# Swaps in a minibinder against flagellar FliJ

A phenylalanine sits in the middle of a helical surface of the bacterial flagellar protein FliJ, with aliphatic side chains toward one end and a cluster of basic ones toward the other. This surface is the target of a 65-residue helical minibinder.

Target sequence: MAAVKQFELEQVLRYRLDIERLRKQEFATAKQGFEHAHEQLKQEEALTRNISQEFYKRQSEMDSIEEIRRYSDFFARKREEIKTQKKRVDHLSDVLNERRETLLDATKDKKVLESLKEKKATEYKQDMDKKEQAFMDEISIQKKTS

Starting binder: DDEDELLFAEVYLPLLALLARMMRRAREESGDSDEEDEDEEEEDEEFLEEIAMRFEELVAEALRA

Structure prediction before any mutation:
């Protein structure tokens, strides 16, 4: 009866496994999105620092107001781009945290049934071992009387 | 975040100083004022004010962080 009843628990467990798989996919997608945005932000920050170093090296040699305008426009644009990218990274971090939590919940729900399935399997095995021992004891008694 | 605002403040202050120096030198080398030079000089003054405003905004944001 315990082995047959695992069919009902098996269908519910399979459903929870499917949910966990979906949450794993959602988490992986969110992680890839966050990592990509974070790396892009790092690259923009590195480019900005490199151009600022170029500006500092060339500062005394610059004789064109138009070149100063180009640097000023570059840094103004990069400031706004970096602000926007930081907001995007923060948002994706929040999404990633949400996906982590829903995955953990799905994993916990699955593990409850896995533990129950294991417990039922252990109880069934113990019951079968008791029946086997009682049978072996009866066979030994019959051999002694024979 | 404080590091980013400091980065931009560190570039805008020398940009402002450099622009001011270049405008003074250009005025000294020209010596003359005509209508084309006056229009260009007015545009440069507007640009200088723009950079000064950007720098002040950066400092204000850095002080609030």
């Amino acid at each position: 009866m315990a082995a047959v009843k695992q069919f009902e628990l098996e269908q519910v467990l399979r459903y929870r496994l499917d949910i966990e798989r979906l949450r794993k996919q959602e988490f992986a997608t969110a992680k890839q999105g966050f990592e990509h945005a974070h790396e892009q932000l790092k690259q923009e920050e590195a480019l900005t620092r490199n151009i600022s170093q170029e500006f500092y090296k060339r500062q005394s040699e610059m004789d064109s107001i138009e070149e100063i305008r180009r640097y000023s426009d570059f840094f103004a644009r990069k400031r706004e781009e970096i602000k926007t990218q930081k907001k995007r990274v923060d948002h994706l971090s929040d999404v990633l945290n949400e996906r982590r939590e829903t995955l953990l919940d799905a994993t916990k729900d699955k593990k409850v049934l896995e533990s129950l399935k294991e417990k039922k399997a252990t109880e069934y095995k113990q019951d079968m071992d008791k029946k086997e021992q009682a049978f072996m004891d009866e066979i030994s008694i019959q051999k002694k009387t024979s | 975040d404080d590091e980013d605002e400091l980065l931009f403040a560190e570039v805008y202050l020398p940009l402002l100083a450099l622009l001011a120096r270049m405008m003074r030198r250009a005025r000294e080398e020209s010596g003359d004022s005509d209508e084309e030079d006056e229009d260009e000089e007015e545009e440069d003054e507007e640009f200088l004010e723009e950079i000064a405003m950007r720098f002040e905004e950066l400092v204000a944001e850095a002080l609030r962080a």

That phenylalanine, target F75, meets F8, V11 and Y12 of the binder's first helix, while the second helix runs along the target from I65 to R79. All structures and effects on binding here come from computation, not experiment. Each mutant carries swaps in the binder and is compared with the parent, the best design up to that point.

## D to E at position 4

Binder D4, early in helix 1, forms a salt bridge with target K86 and lies near the like charge of target E45. With glutamate here, predicted binding is weaker. The mutant cannot be placed reliably on the target, but since charge is conserved, the extra length may be a poor fit.

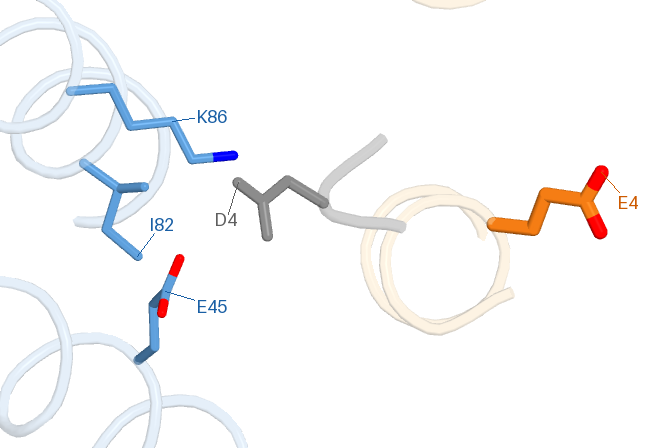
D to E at position 4, overlaid on the parent's pose, with the old side chain gray, the new one orange and target E45, I82 and K86 blue. Each close-up shows one of several predicted models, with close polar atoms joined by dashes; some don't hold up in repeat predictions, and the text doesn't count them.

## A to R at position 17, R to F at 54, E to A at 57

Binder R54 hydrogen-bonds to target S72 and rests against A76, whereas binder A17 and E57 have no lasting contacts. The swaps are predicted to destabilize the complex greatly, and no dependable structure emerges. Losing the polar contact of R54 is a plausible cause, though it is not tested alone.

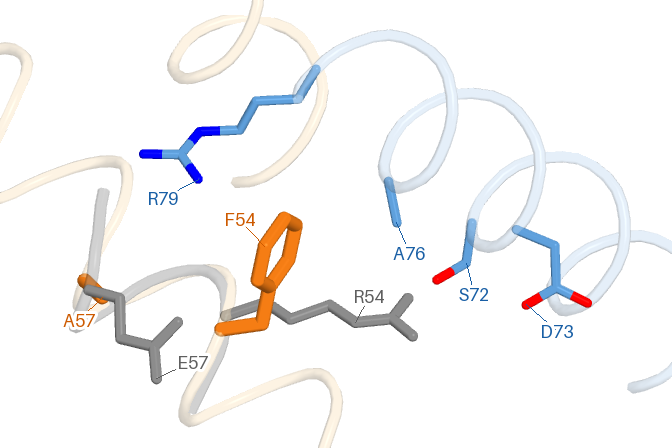
R to F at position 54 and E to A at 57, with target S72, D73, A76 and R79.

## L to E at position 7, V to I at 11, L to Y at 19

Along binder helix 1, L7 touches target R49, V11 touches target F75, and L19 meets target I65 and I68. Predicted binding is weaker, and the mutant's placement is uncertain. Added bulk at 11 and 19 may crowd the interface, or glutamate may replace the leucine's packing poorly despite the nearby arginine.

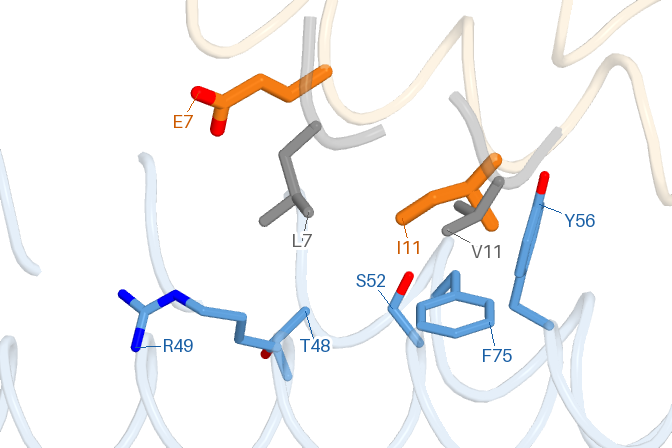
V to I at position 11 and L to E at 7, with target T48, R49, S52, Y56 and F75.

## M to I at position 22

Binder M22 lies against the target loop of M62, D63 and S64 and reaches I68. Isoleucine is predicted to stabilize the complex, and this mutant becomes the parent. I22 contacts target D63 and I65. A shorter, less flexible hydrophobic side chain may settle more easily where the loop joins the helix.

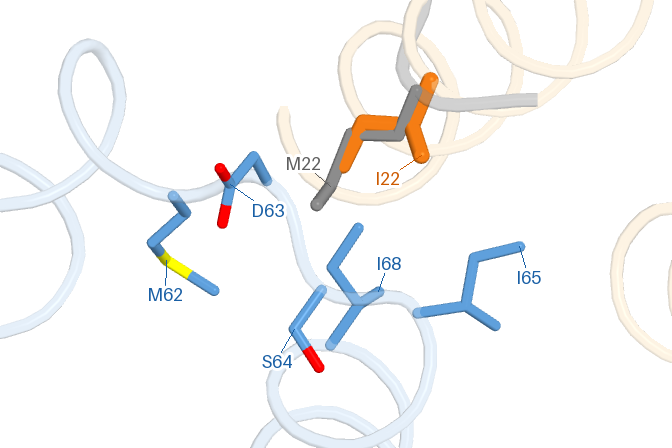
M to I at position 22, with target M62, D63, S64, I65 and I68.

## L to N at position 15, R to Y at 25, D to Q at 44

Binder L15 sits against target F55 and S72, R25 grazes target D63, and D44 leans on target I65. Predicted binding is much weaker, with no well-defined arrangement of the chains. A polar amide in the middle of the hydrophobic face is the likeliest culprit, although the other swaps may contribute.

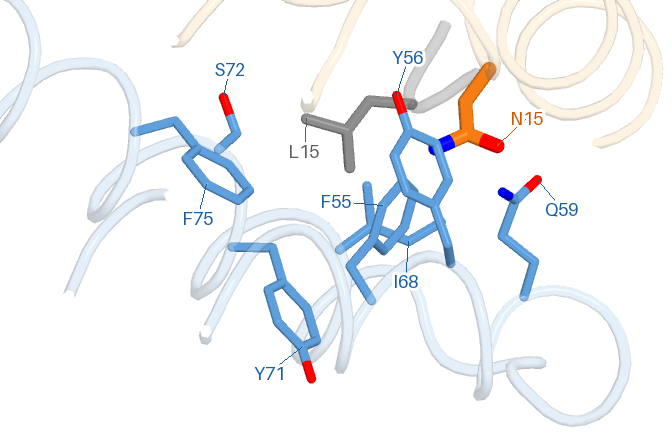
L to N at position 15, overlaid on the parent's pose, with target F55, I68, Y71, S72 and their neighbors.

## L to M at position 18

Binder L18 contacts target M62 and I68. Methionine leaves predicted binding essentially unchanged, so the parent stays. M18 keeps those partners and adds target F55 and Q59, while binder V11 gains target F55 and binder L19 loses target I68. The gains and the loss may offset each other.

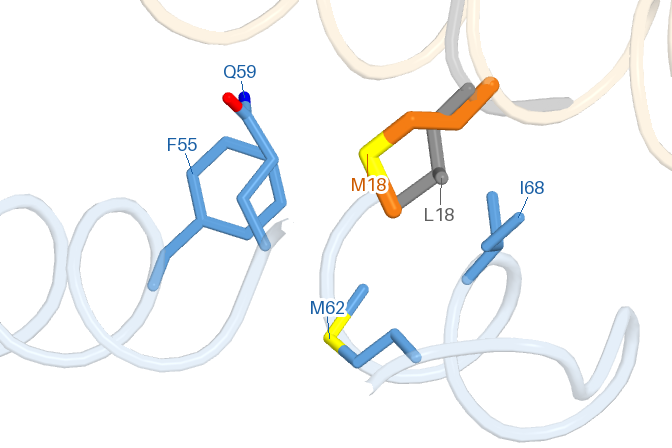
L to M at position 18, with target F55, Q59, M62 and I68.

## F to S at position 8

The ring of binder F8 nestles among target T48, F75, K78 and R79. Serine is predicted to destabilize the complex severely. No trustworthy contacts can be read, but so small a side chain presumably leaves the ring's space empty.

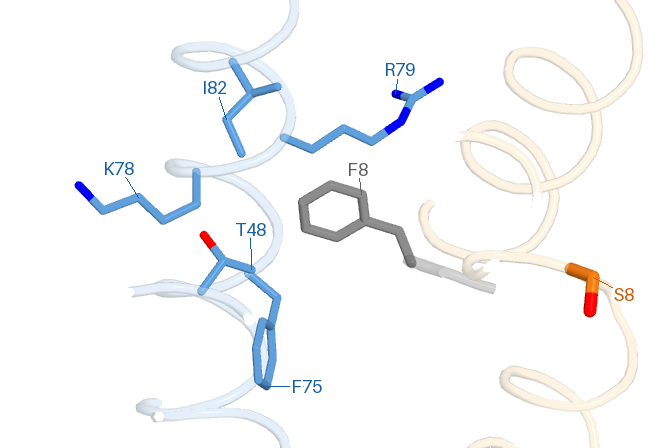
F to S at position 8, overlaid on the parent's pose, with target T48, F75, K78, R79 and I82.

## F to E at position 8

This swap puts a negative charge where binder F8 touches target K78 and R79. Predicted binding is far weaker, and the binder finds no clear placement. The basic residues probably offer this position their hydrocarbon stems, which suit a ring better than a carboxylate.

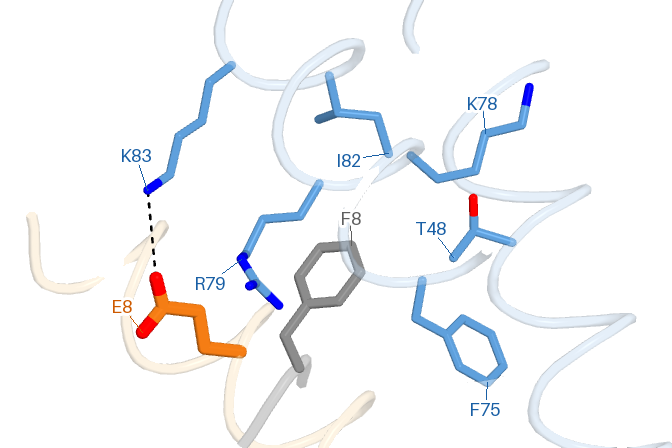
F to E at position 8, with target T48, F75, K78, R79, I82 and K83.

## F to Q at position 8

Glutamine brings a neutral amide to the spot where binder F8 meets target T48 and F75. It is predicted to destabilize the complex greatly, again leaving the structure unresolved. Small, charged and neutral polar replacements all fare alike, which points to lost hydrophobic packing as the shared cause.

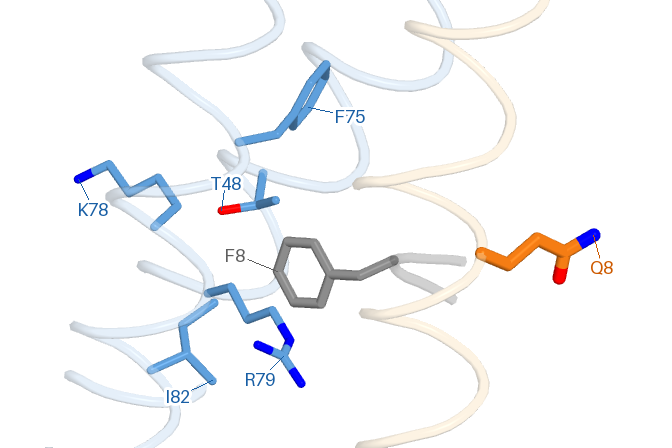
F to Q at position 8, with target T48, F75, K78, R79 and I82.

## D to E at position 1, V to M at 11, L to M at 18

Binder D1 brushes target K86, V11 contacts target S52 and F75, and L18 meets target M62 and I68. The mutant's predicted binding is weaker. E1 and M11 keep the same partners, and M18 adds target F55 and Q59, so the contacts do not explain the decline. Because M18 alone is neutral in this parent, suspicion falls on position 1 or 11.

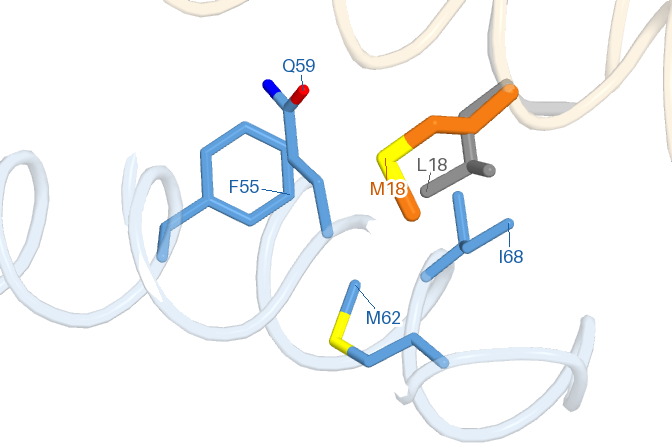
L to M at position 18, beside target F55, Q59, M62 and I68.

## E to A at position 57, L to A at 58, E to D at 61

Near the end of binder helix 2, L58 rests on target R79, while E57 and E61 make no persistent contact in the parent. Together the swaps are predicted to stabilize the complex, and all are carried forward.

D61 forms salt bridges with target R79 and K83, A57 makes a backbone hydrogen bond to R79, and A58 only skims it. Elsewhere, binder E50 pairs with target R69, and binder D44 leaves target I65. The smaller side chains may let the helix end engage the basic cluster, but no single swap can be credited.

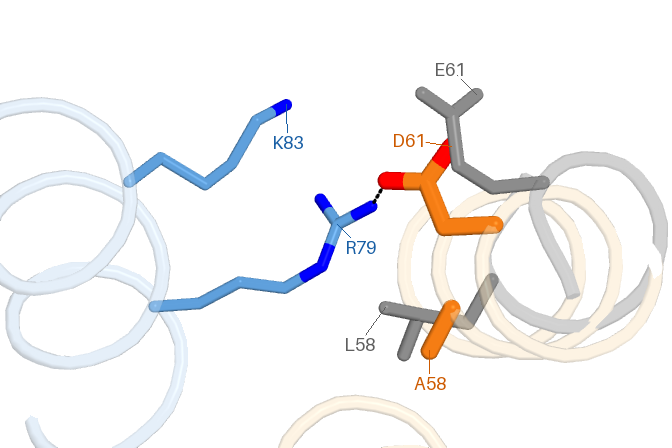
E to D at position 61 and L to A at 58, with target R79 and K83.

## E to Y at position 5, L to K at 15

Binder E5 forms a salt bridge with target R79, and L15 is surrounded by target F55, I68, Y71 and S72. Predicted binding is much weaker, with no reliable model of the complex. Burying a lysine is probably costly, consistent with the earlier asparagine mutant, but removing the charge at position 5 could also matter.

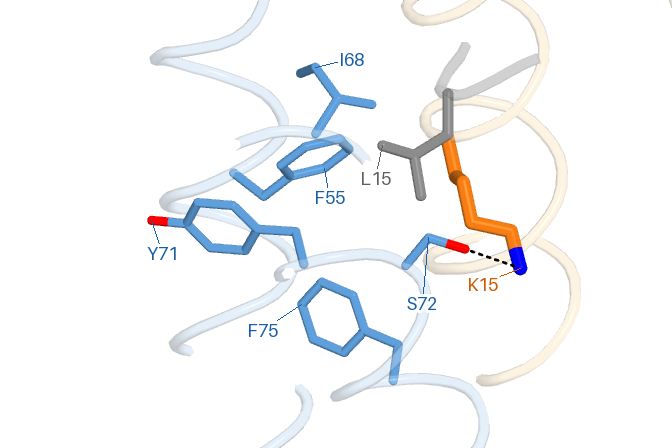
L to K at position 15, with target F55, I68, Y71, S72 and F75.

## P to S at position 14, L to M at 18

In the current parent, binder P14 touches target F55, and L18 touches target F55 and Q59. Predicted binding is stronger, making this mutant the new parent.

S14 stays against F55, and M18 adds target M62 and I68. A backbone hydrogen bond to target Y56 passes from binder E10 to V11, and binder Y12 bonds to the backbone of target F75 in place of S72. Since M18 alone is neutral in an earlier parent, removing proline may relax helix 1 and help methionine fit, though the intervening helix 2 swaps could also play a part.

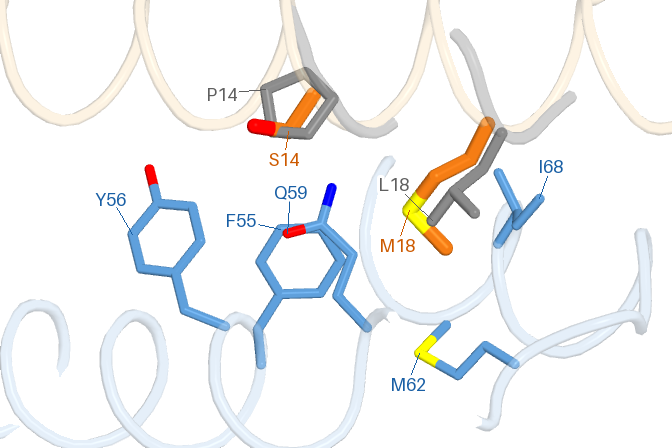
L to M at position 18 and P to S at 14, with target F55, Y56, Q59, M62 and I68.

## Y to A at position 12, S to A at 14, L to V at 19

Binder Y12 lies against target F75 and hydrogen-bonds to the backbone of F75 and A76. Binder S14 and L19 touch target F55 and I65, respectively. This combination is predicted to destabilize the complex. A14 contacts target F55 and Y56 and V19 keeps I65, but A12 loses hold of the target, and binder L15 slips from target I68 and Y71. The missing tyrosine is the likeliest explanation.

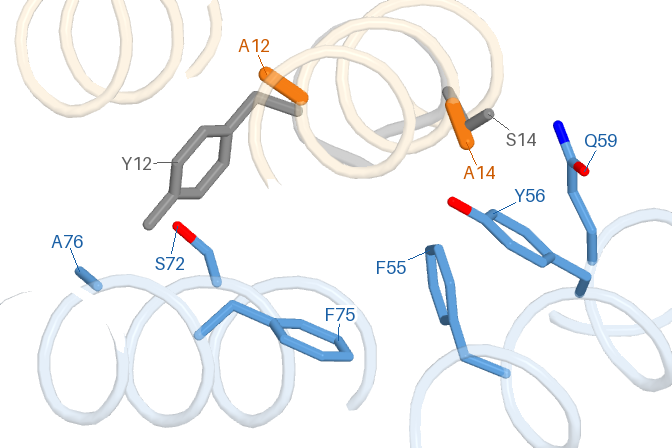
S to A at position 14 and Y to A at 12, with target F55, Y56, Q59, S72, F75 and A76.

## V to I at position 11, S to H at 14, F to D at 47

Binder V11 contacts target Y56 and F75, S14 touches target F55, and F47 on helix 2 covers target I65, I68, R69 and S72. Predicted binding becomes far weaker. I11 meets target S52 and F75, and H14 reaches target F55, Y56 and Q59, yet D47 has no stable partner and binder Y12 loses its grip on target F75 and A76. Uncovering the patch beneath F47 may be the main cost, although I11 also appears in an earlier mutant with weaker predicted binding.

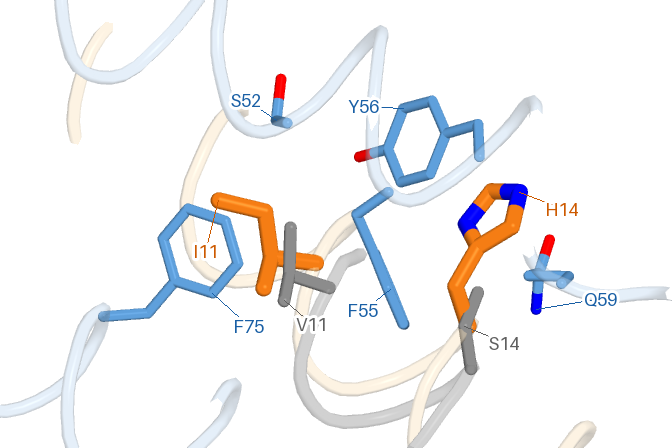
V to I at position 11 and S to H at 14, with target S52, F55, Y56, Q59 and F75.

## L to V at position 19

Binder L19 rests against target I65. With valine, predicted binding is about the same, and the parent is retained. V19 touches target I65 and I68, suggesting that a smaller aliphatic side chain serves equally well.

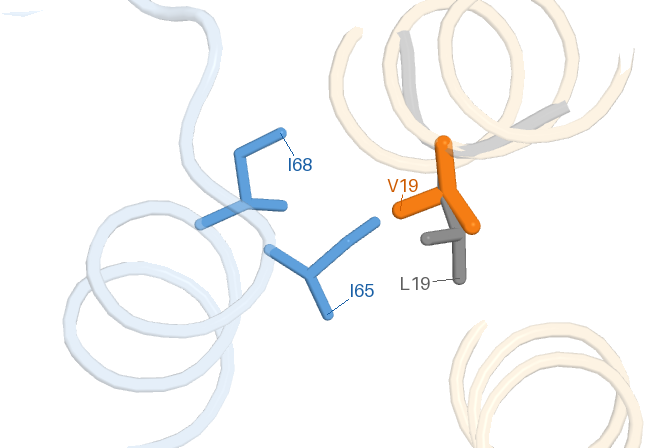
L to V at position 19, with target I65 and I68.

## R to E at position 54, D to N at 61

Binder R54 hydrogen-bonds to target S72, pairs with D73 and lies against A76, while binder D61 bridges target R79 and K83. The swaps are predicted to destabilize the complex. E54 makes only glancing contact with target A76 and R79, as does N61 with R79. The lost salt bridges probably account for this, though each position's share is unknown.

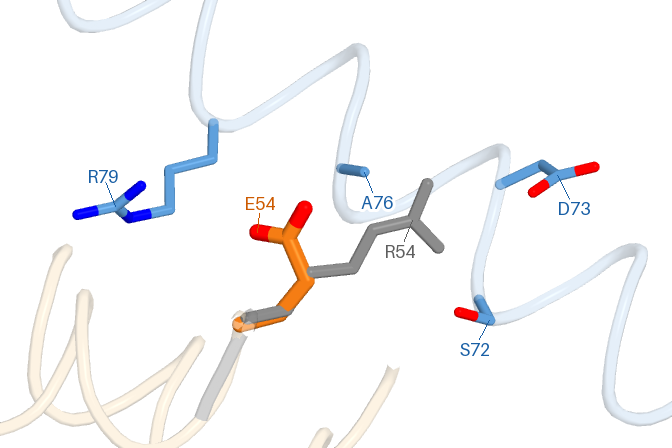
R to E at position 54, with target S72, D73, A76 and R79.

## D to S at position 1, Y to A at 12

Binder D1 just reaches target K86, and Y12 engages target F75 and A76. Predicted binding is weaker for this mutant. S1 keeps the same faint contact, but A12 has no lasting partner, and binder L15 again loses target I68 and Y71. This pattern in both A12 mutants suggests that tyrosine helps seat helix 1.

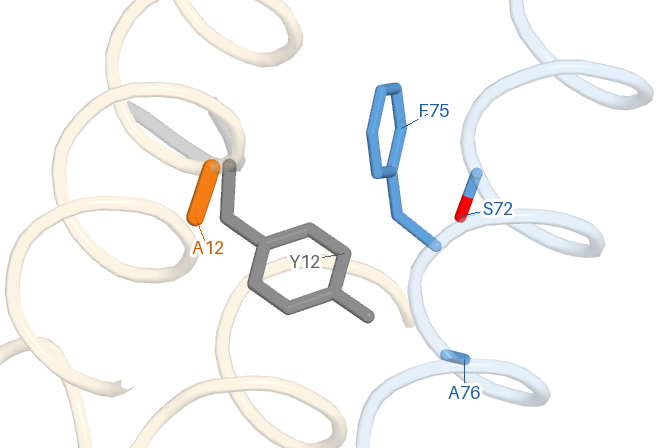
Y to A at position 12, with target S72, F75 and A76.

## The resulting design and what FliJ favors

The best design overall is: DDEDELLFAEVYLSLLAMLARIMRRAREESGDSDEEDEDEEEEDEEFLEEIAMRFEAAVADALRA

It carries P to S at position 14, L to M at 18, M to I at 22, E to A at 57, L to A at 58 and E to D at 61. Its predicted binding is much stronger than that of the starting binder, and its interface is modelled with confidence.

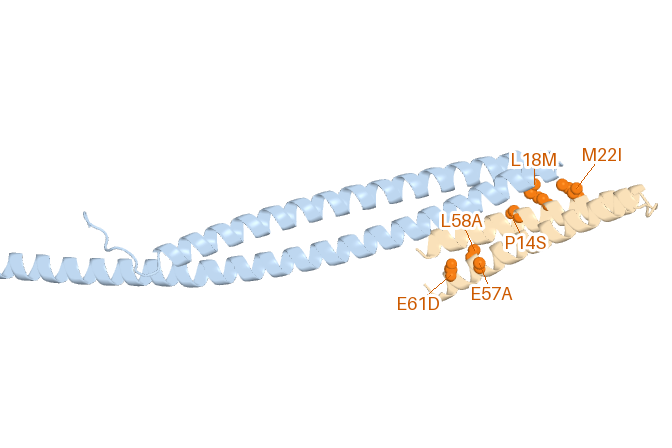
The final complex, with the target pale blue, the binder pale orange and side chains that differ from the start as orange spheres.

The predictions favor a continuous hydrophobic face on binder helix 1. The clearest preference is for phenylalanine at position 8, against target F75 and the stems of K78 and R79. Combined swaps also support tyrosine at 12, which both packs and hydrogen-bonds, and leucine at 15. Toward the target loop, isoleucine suits 22, methionine at 18 works alongside serine at 14, and 19 accepts leucine or valine.

On helix 2, where all the evidence comes from combined swaps, the predictions favor phenylalanine at 47, arginine at 54 opposite target D73, and aspartate at 61 opposite target R79 and K83, with alanines at 57 and 58. They disfavor polar or charged side chains at 8 and probably at 15 and 47, as well as trimming Y12, lengthening D4, or giving up the matched charges at 54 and 61.